Biochemist: This site mixes greasy side chains with acidic ones across helices and neighbouring strands. How does a binder cover the first kind without burying the second unpaired? The target is the HicB-like antitoxin domain-containing protein of a toxin-antitoxin system, and the binder is a nanobody.

Target sequence: MRFTAVITKEGKWYIAHCVELGVVSQGRTIEEAQANLKEAVELYIESFGREDLPESSCEVILYPFEVAI

Starting nanobody: QVQLVESGGGSVQAGGSLRLSCAASGQISSDYYVGWFRQAPGKEREGVAALFDYNGGAYYADSVKGRFTVSLDNAKNTVYLQMNSLKPEDTALYYCAARPARSSGRYYRGRWEYWGQGTQVTVSA

Structural biologist: Every structure and outcome here is predicted, and none is measured. Numbering runs sequentially along each chain, without an antibody scheme. The starting nanobody, our first template, has no reliable placement on the target.

Biochemist: Take F52R, in the nanobody's CDR2.

Structural biologist: Phe52 has no contacts we can trust. Predicted affinity is lower with arginine, and the binder remains unplaced, so the structure offers no reason.

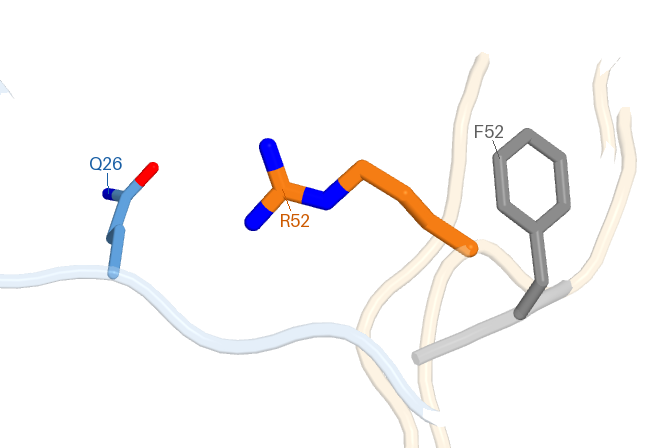
F52R near target Gln26, with the old binder overlaid on the new pose; close-ups show old side chains in gray, new ones in orange and target residues in blue. Throughout, dashed lines are the polar contacts of just the one model drawn; some don't hold up in repeat predictions, and the text doesn't count them.

Biochemist: What about an acid there, plus a CDR3 swap, F52D/R111K?

Structural biologist: Neither Phe52 nor Arg111 has a known partner. The pair is expected to hurt. The pose is still uncertain, and I can't divide the effect between them.

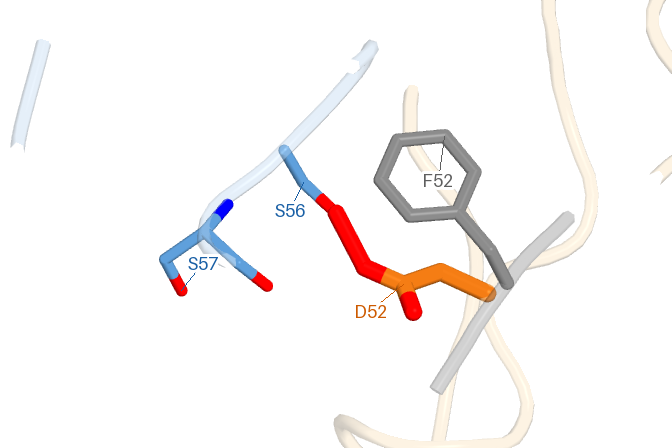
F52D near target Ser56 and Ser57, with the old binder overlaid on the new pose.

Biochemist: And Y59R, also in CDR2?

Structural biologist: Tyr59's contacts are likewise undefined. Predicted affinity falls, and no dependable pose emerges to explain why.

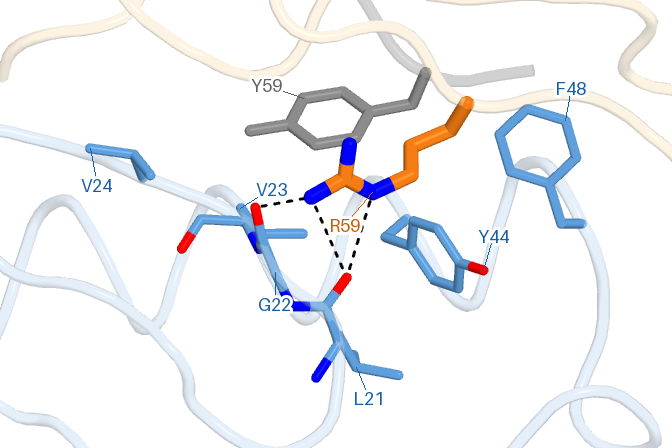
Y59R with target Val23, Val24, Tyr44 and Phe48.

Biochemist: R99W/G110L adds hydrophobic bulk to CDR3.

Structural biologist: We can't assign partners to Arg99 or Gly110 in this template. This design has lower predicted affinity, and the extra bulk finds no convincing place on the target.

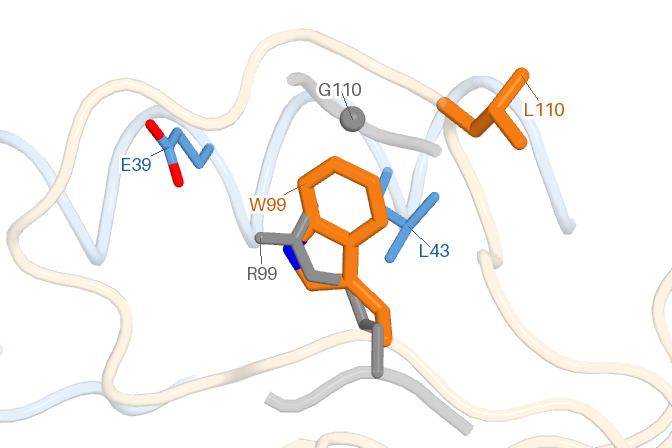
R99W/G110L near target Glu39 and Leu43, with the old binder overlaid on the new pose.

Biochemist: How does A50I fare, in CDR2?

Structural biologist: Ala50 offers only a methyl group, with no established contact. Predicted affinity rises, and a credible pose appears, with Ile50 against the target's Tyr44, Ser47 and Phe48. The larger, branched side chain probably reaches an aromatic patch that alanine cannot fill. This becomes the template.

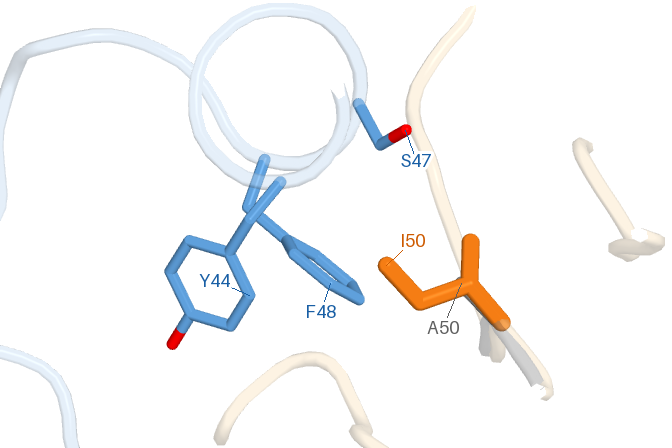
A50I with target Tyr44, Ser47 and Phe48.

Biochemist: On that template, what does Y32R/R111K do?

Structural biologist: Tyr32, in CDR1, makes no lasting target contact, and Arg111 only grazes target Leu43 and Glu46. Predicted affinity is much higher. Yet Arg32 also lacks a steady partner, and Lys111 grazes the same pair.

The changes lie elsewhere. Binder Tyr33 now meets target Ala40, Tyr54 hydrogen-bonds to the Val24 backbone, and Tyr107 rests on Lys38, while Arg102 leaves Ala35. The loops may settle differently, but I can't credit either swap alone. Both enter the template.

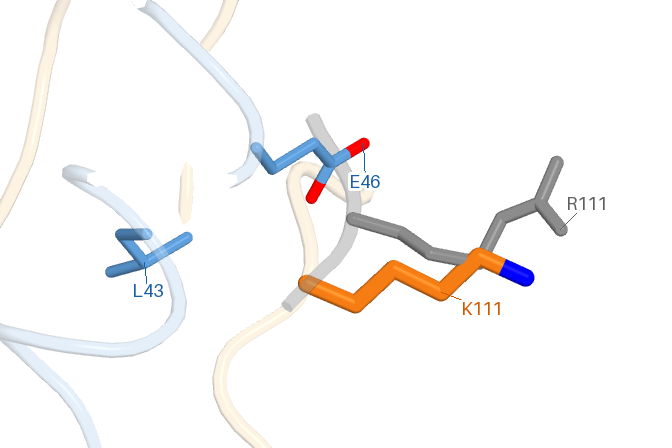
R111K with target Leu43 and Glu46.

Biochemist: Next door in CDR1, what about Y33Q?

Structural biologist: Tyr33 lies against target Ala40 and Leu43. Predicted affinity falls sharply, and the binder loses its defined pose. Glutamine can hydrogen-bond, but presumably cannot replace a broad ring on that nonpolar helix surface.

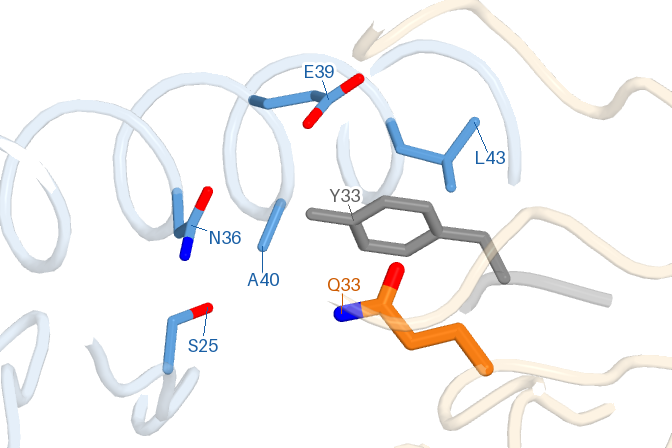
Y33Q with target Glu39, Ala40 and Leu43.

Biochemist: Y33F/R99F keeps a ring at 33 and adds another.

Structural biologist: Tyr33 covers Ala40 and Leu43, while binder Arg99 forms a salt bridge with target Glu39 and leans on Leu43. Together the swaps are expected to hurt badly. Both phenylalanines sit on Glu39 and Leu43, and binder Phe52 also reaches Leu43. The salt bridge, position 33's contact with Ala40 and Tyr54's bond to Val24 all disappear. Covering an acid with two rings that cannot pair with it may be costly.

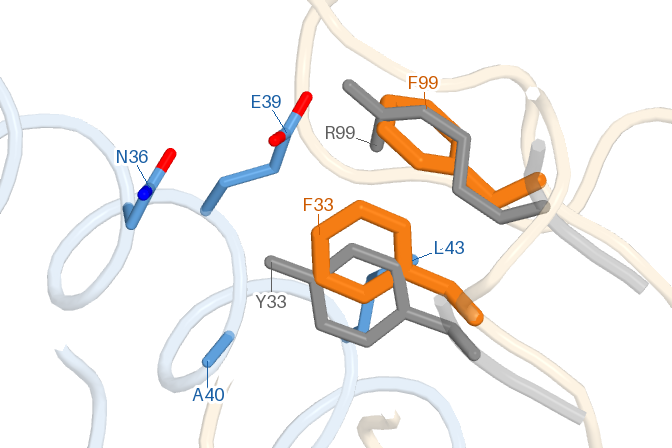
Y33F/R99F with target Glu39, Ala40 and Leu43.

Biochemist: And R99F by itself?

Structural biologist: It removes the same Arg99, with its bridge to Glu39 and contact with Leu43. Predicted affinity is about unchanged, so the template stays. Phe99 lies against both residues, and binder Ser104 gains a hydrogen bond to target Glu32, which together may offset the lost bridge. That points to Tyr33's missing hydroxyl in the previous design, either alone or in combination with Phe99.

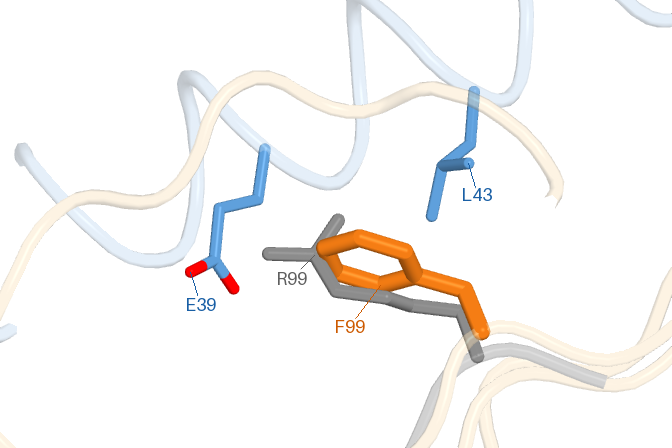
R99F with target Glu39 and Leu43.

Biochemist: Y59G/Y107W shrinks one tyrosine and enlarges another.

Structural biologist: Tyr59 nestles against target Val23, Tyr44 and Phe48 and hydrogen-bonds to the Val24 backbone. Tyr107, in CDR3, lies along Lys38, Glu39 and Glu42, with a hydrogen bond to Glu42. Predicted affinity is far lower, and no trustworthy pose survives. Glycine strips away a ring, and tryptophan lacks tyrosine's hydroxyl, so either could be responsible.

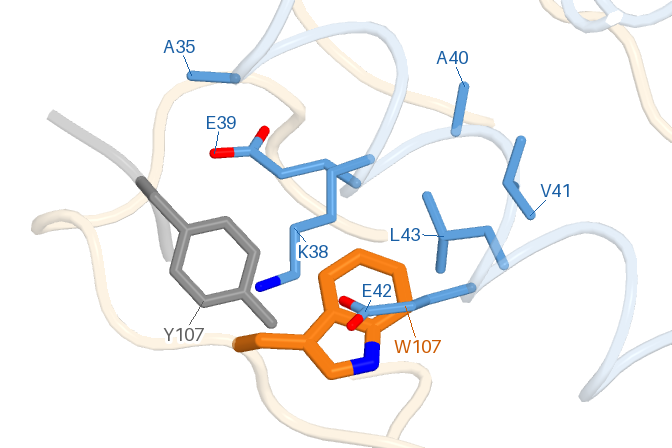
Y107W overlaid on the template's pose, with target Lys38, Glu39 and Glu42.

Biochemist: What happens with Y54Q/W112K?

Structural biologist: Tyr54, in CDR2, bonds to the Val24 backbone and covers target Ser25 and Gln26. Trp112, in CDR3, rests on Leu43 and Glu46 and hydrogen-bonds with both and with Ser47. Predicted affinity falls steeply, and the placement becomes unreliable. Flexible polar chains probably make poor substitutes for rings that both pack and bond, though the two effects can't be separated.

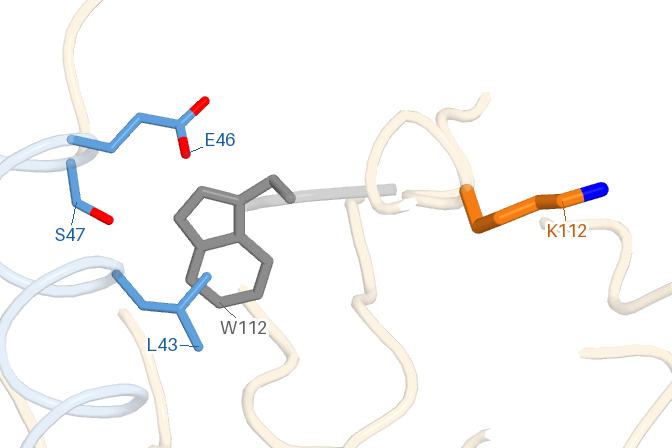
W112K overlaid on the template's pose, with target Leu43, Glu46 and Ser47.

Biochemist: How about R32F/Y59F?

Structural biologist: Arg32 has no steady partner, while Tyr59 has its nonpolar pocket and its bond to Val24. The result is a much lower predicted affinity. Phe32 stays clear of the target. Phe59 keeps the pocket and adds Gly22, but loses the hydrogen bond.

Binder Tyr54 also lets go of Val24, Ile50 of Tyr44, and Tyr107 of Lys38, while Phe52 gains Tyr44 and Arg102 gains Ala35 and Asn36. Tyr59's hydroxyl may hold the binder in register, but losing Arg32 could matter too.

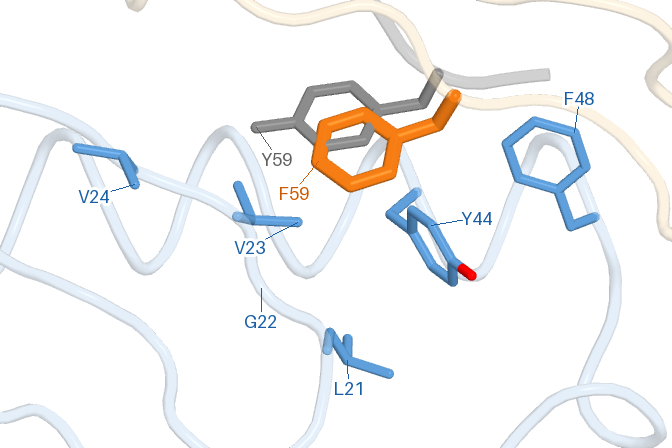
Y59F with target Val23, Val24, Tyr44 and Phe48.

Biochemist: Back in CDR3, what of R99K/S104N?

Structural biologist: Arg99 bridges to Glu39 and touches Leu43, and Ser104 has no consistent contact in the template. This pair is expected to help. Lys99 keeps both interactions and also packs against Glu39, while Asn104 has no steady partner. Lysine's slimmer tip may fit more closely, although an indirect contribution from Asn104 is possible. Both swaps join the template.

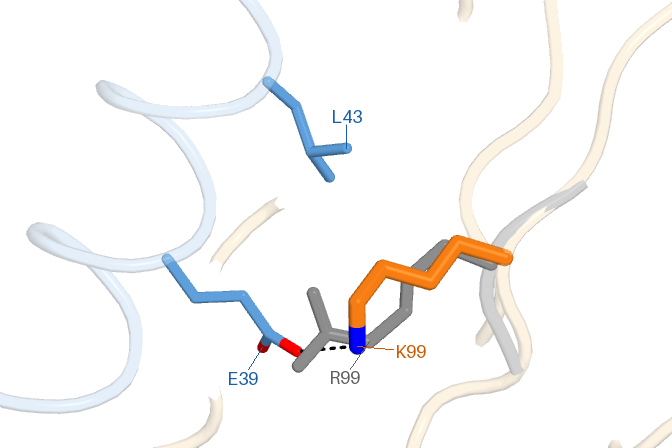
R99K with target Glu39 and Leu43.

Biochemist: E113D shortens a CDR3 acid by one carbon.

Structural biologist: Glu113 doesn't engage the target in any sustained way. Predicted affinity is lower with aspartate. Asp113 has no regular partner either, so the contacts leave this unexplained.

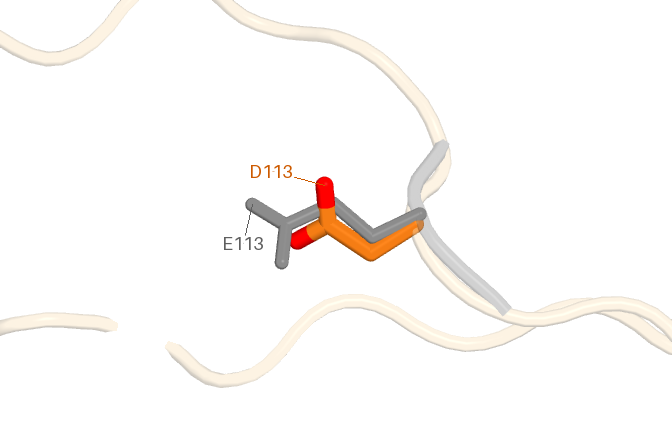
E113D, with no target residue close enough to be drawn.

Biochemist: And Y54R/R109S?

Structural biologist: Tyr54 holds the target strand at Val24, Ser25 and Gln26, whereas Arg109, in CDR3, only brushes Glu42. Predicted affinity falls. Arg54 merely skims Gln26 and Asn36, Ser109 still brushes Glu42, and binder Phe52 picks up Leu43. The lost grip on the strand is the likelier cause, though neither swap appears alone.

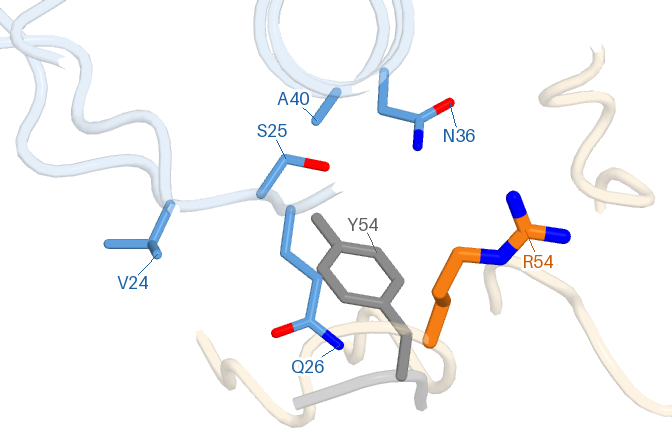
Y54R with target Val24, Ser25, Gln26 and Asn36.

Biochemist: What does G110V do?

Structural biologist: Gly110, in CDR3, hydrogen-bonds through its backbone to target Glu42. Valine is expected to hurt. It packs against Glu42 and Leu43, but the backbone bond goes, as do Tyr107's contacts with Lys38 and Glu42. A branched side chain probably crowds a spot where the loop needs to lie close to the helix.

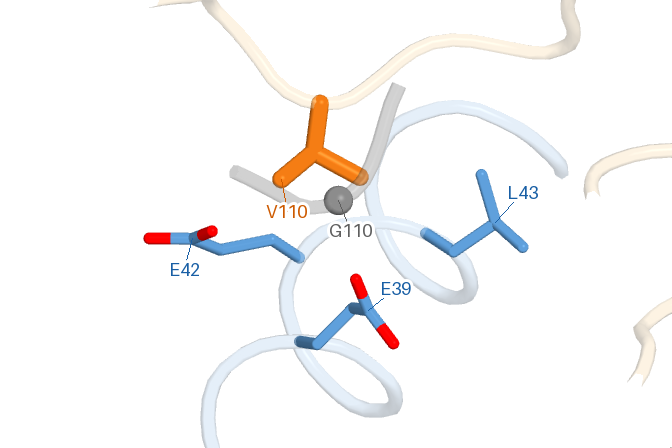
G110V with target Glu39, Glu42 and Leu43.

Biochemist: Which design comes out best overall?

Structural biologist: The one carrying Y32R/A50I/R99K/S104N/R111K. Its predicted affinity is far higher than the starting nanobody's, though its modelled interface is only moderately certain.

Final sequence: QVQLVESGGGSVQAGGSLRLSCAASGQISSDRYVGWFRQAPGKEREGVAILFDYNGGAYYADSVKGRFTVSLDNAKNTVYLQMNSLKPEDTALYYCAAKPARSNGRYYRGKWEYWGQGTQVTVSA

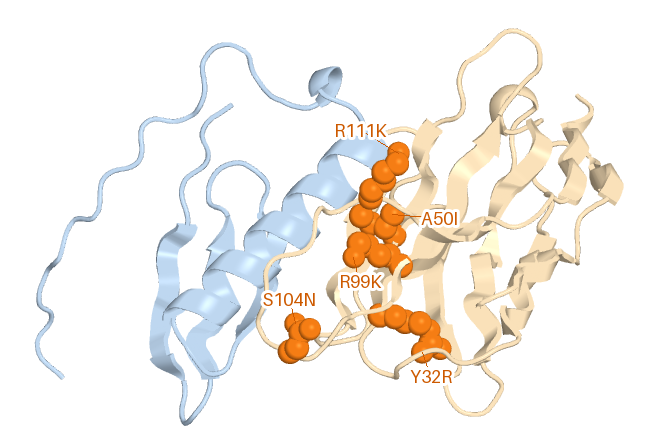
The final complex, with the target in pale blue, the binder in pale orange and side chains that differ from the start as orange spheres.

Biochemist: So what does this target want from a binder?

Structural biologist: The predictions favor nonpolar packing with well-placed hydrogen bonds. The target's Tyr44 and Phe48 suit a branched hydrophobe at binder position 50 and tyrosine at 59. Tyr59, Tyr54 and Asn55 bond to the target strand at Val24, while framework Phe37, Gly47 and Ala61 support the interface at Ser47 and Phe48.

Along the helix, the predictions favor Tyr33, which in the final model covers Ala40 and Leu43 and hydrogen-bonds to Glu39. Lys99 pairs with that acid too, although position 99 tolerates a ring when Tyr33 is present. Target Glu42 takes hydrogen bonds from Tyr107 and the backbone of Gly110, and Trp112 spans Leu43, Glu46 and Ser47. Arg32, Asn104 and Lys111 are worth keeping, though their individual roles are unresolved.

The predictions argue against trading the interface rings for flexible polar chains, removing the hydroxyls at 33 or 59 (each seen only in a paired swap), adding bulk at 110 and shortening Glu113.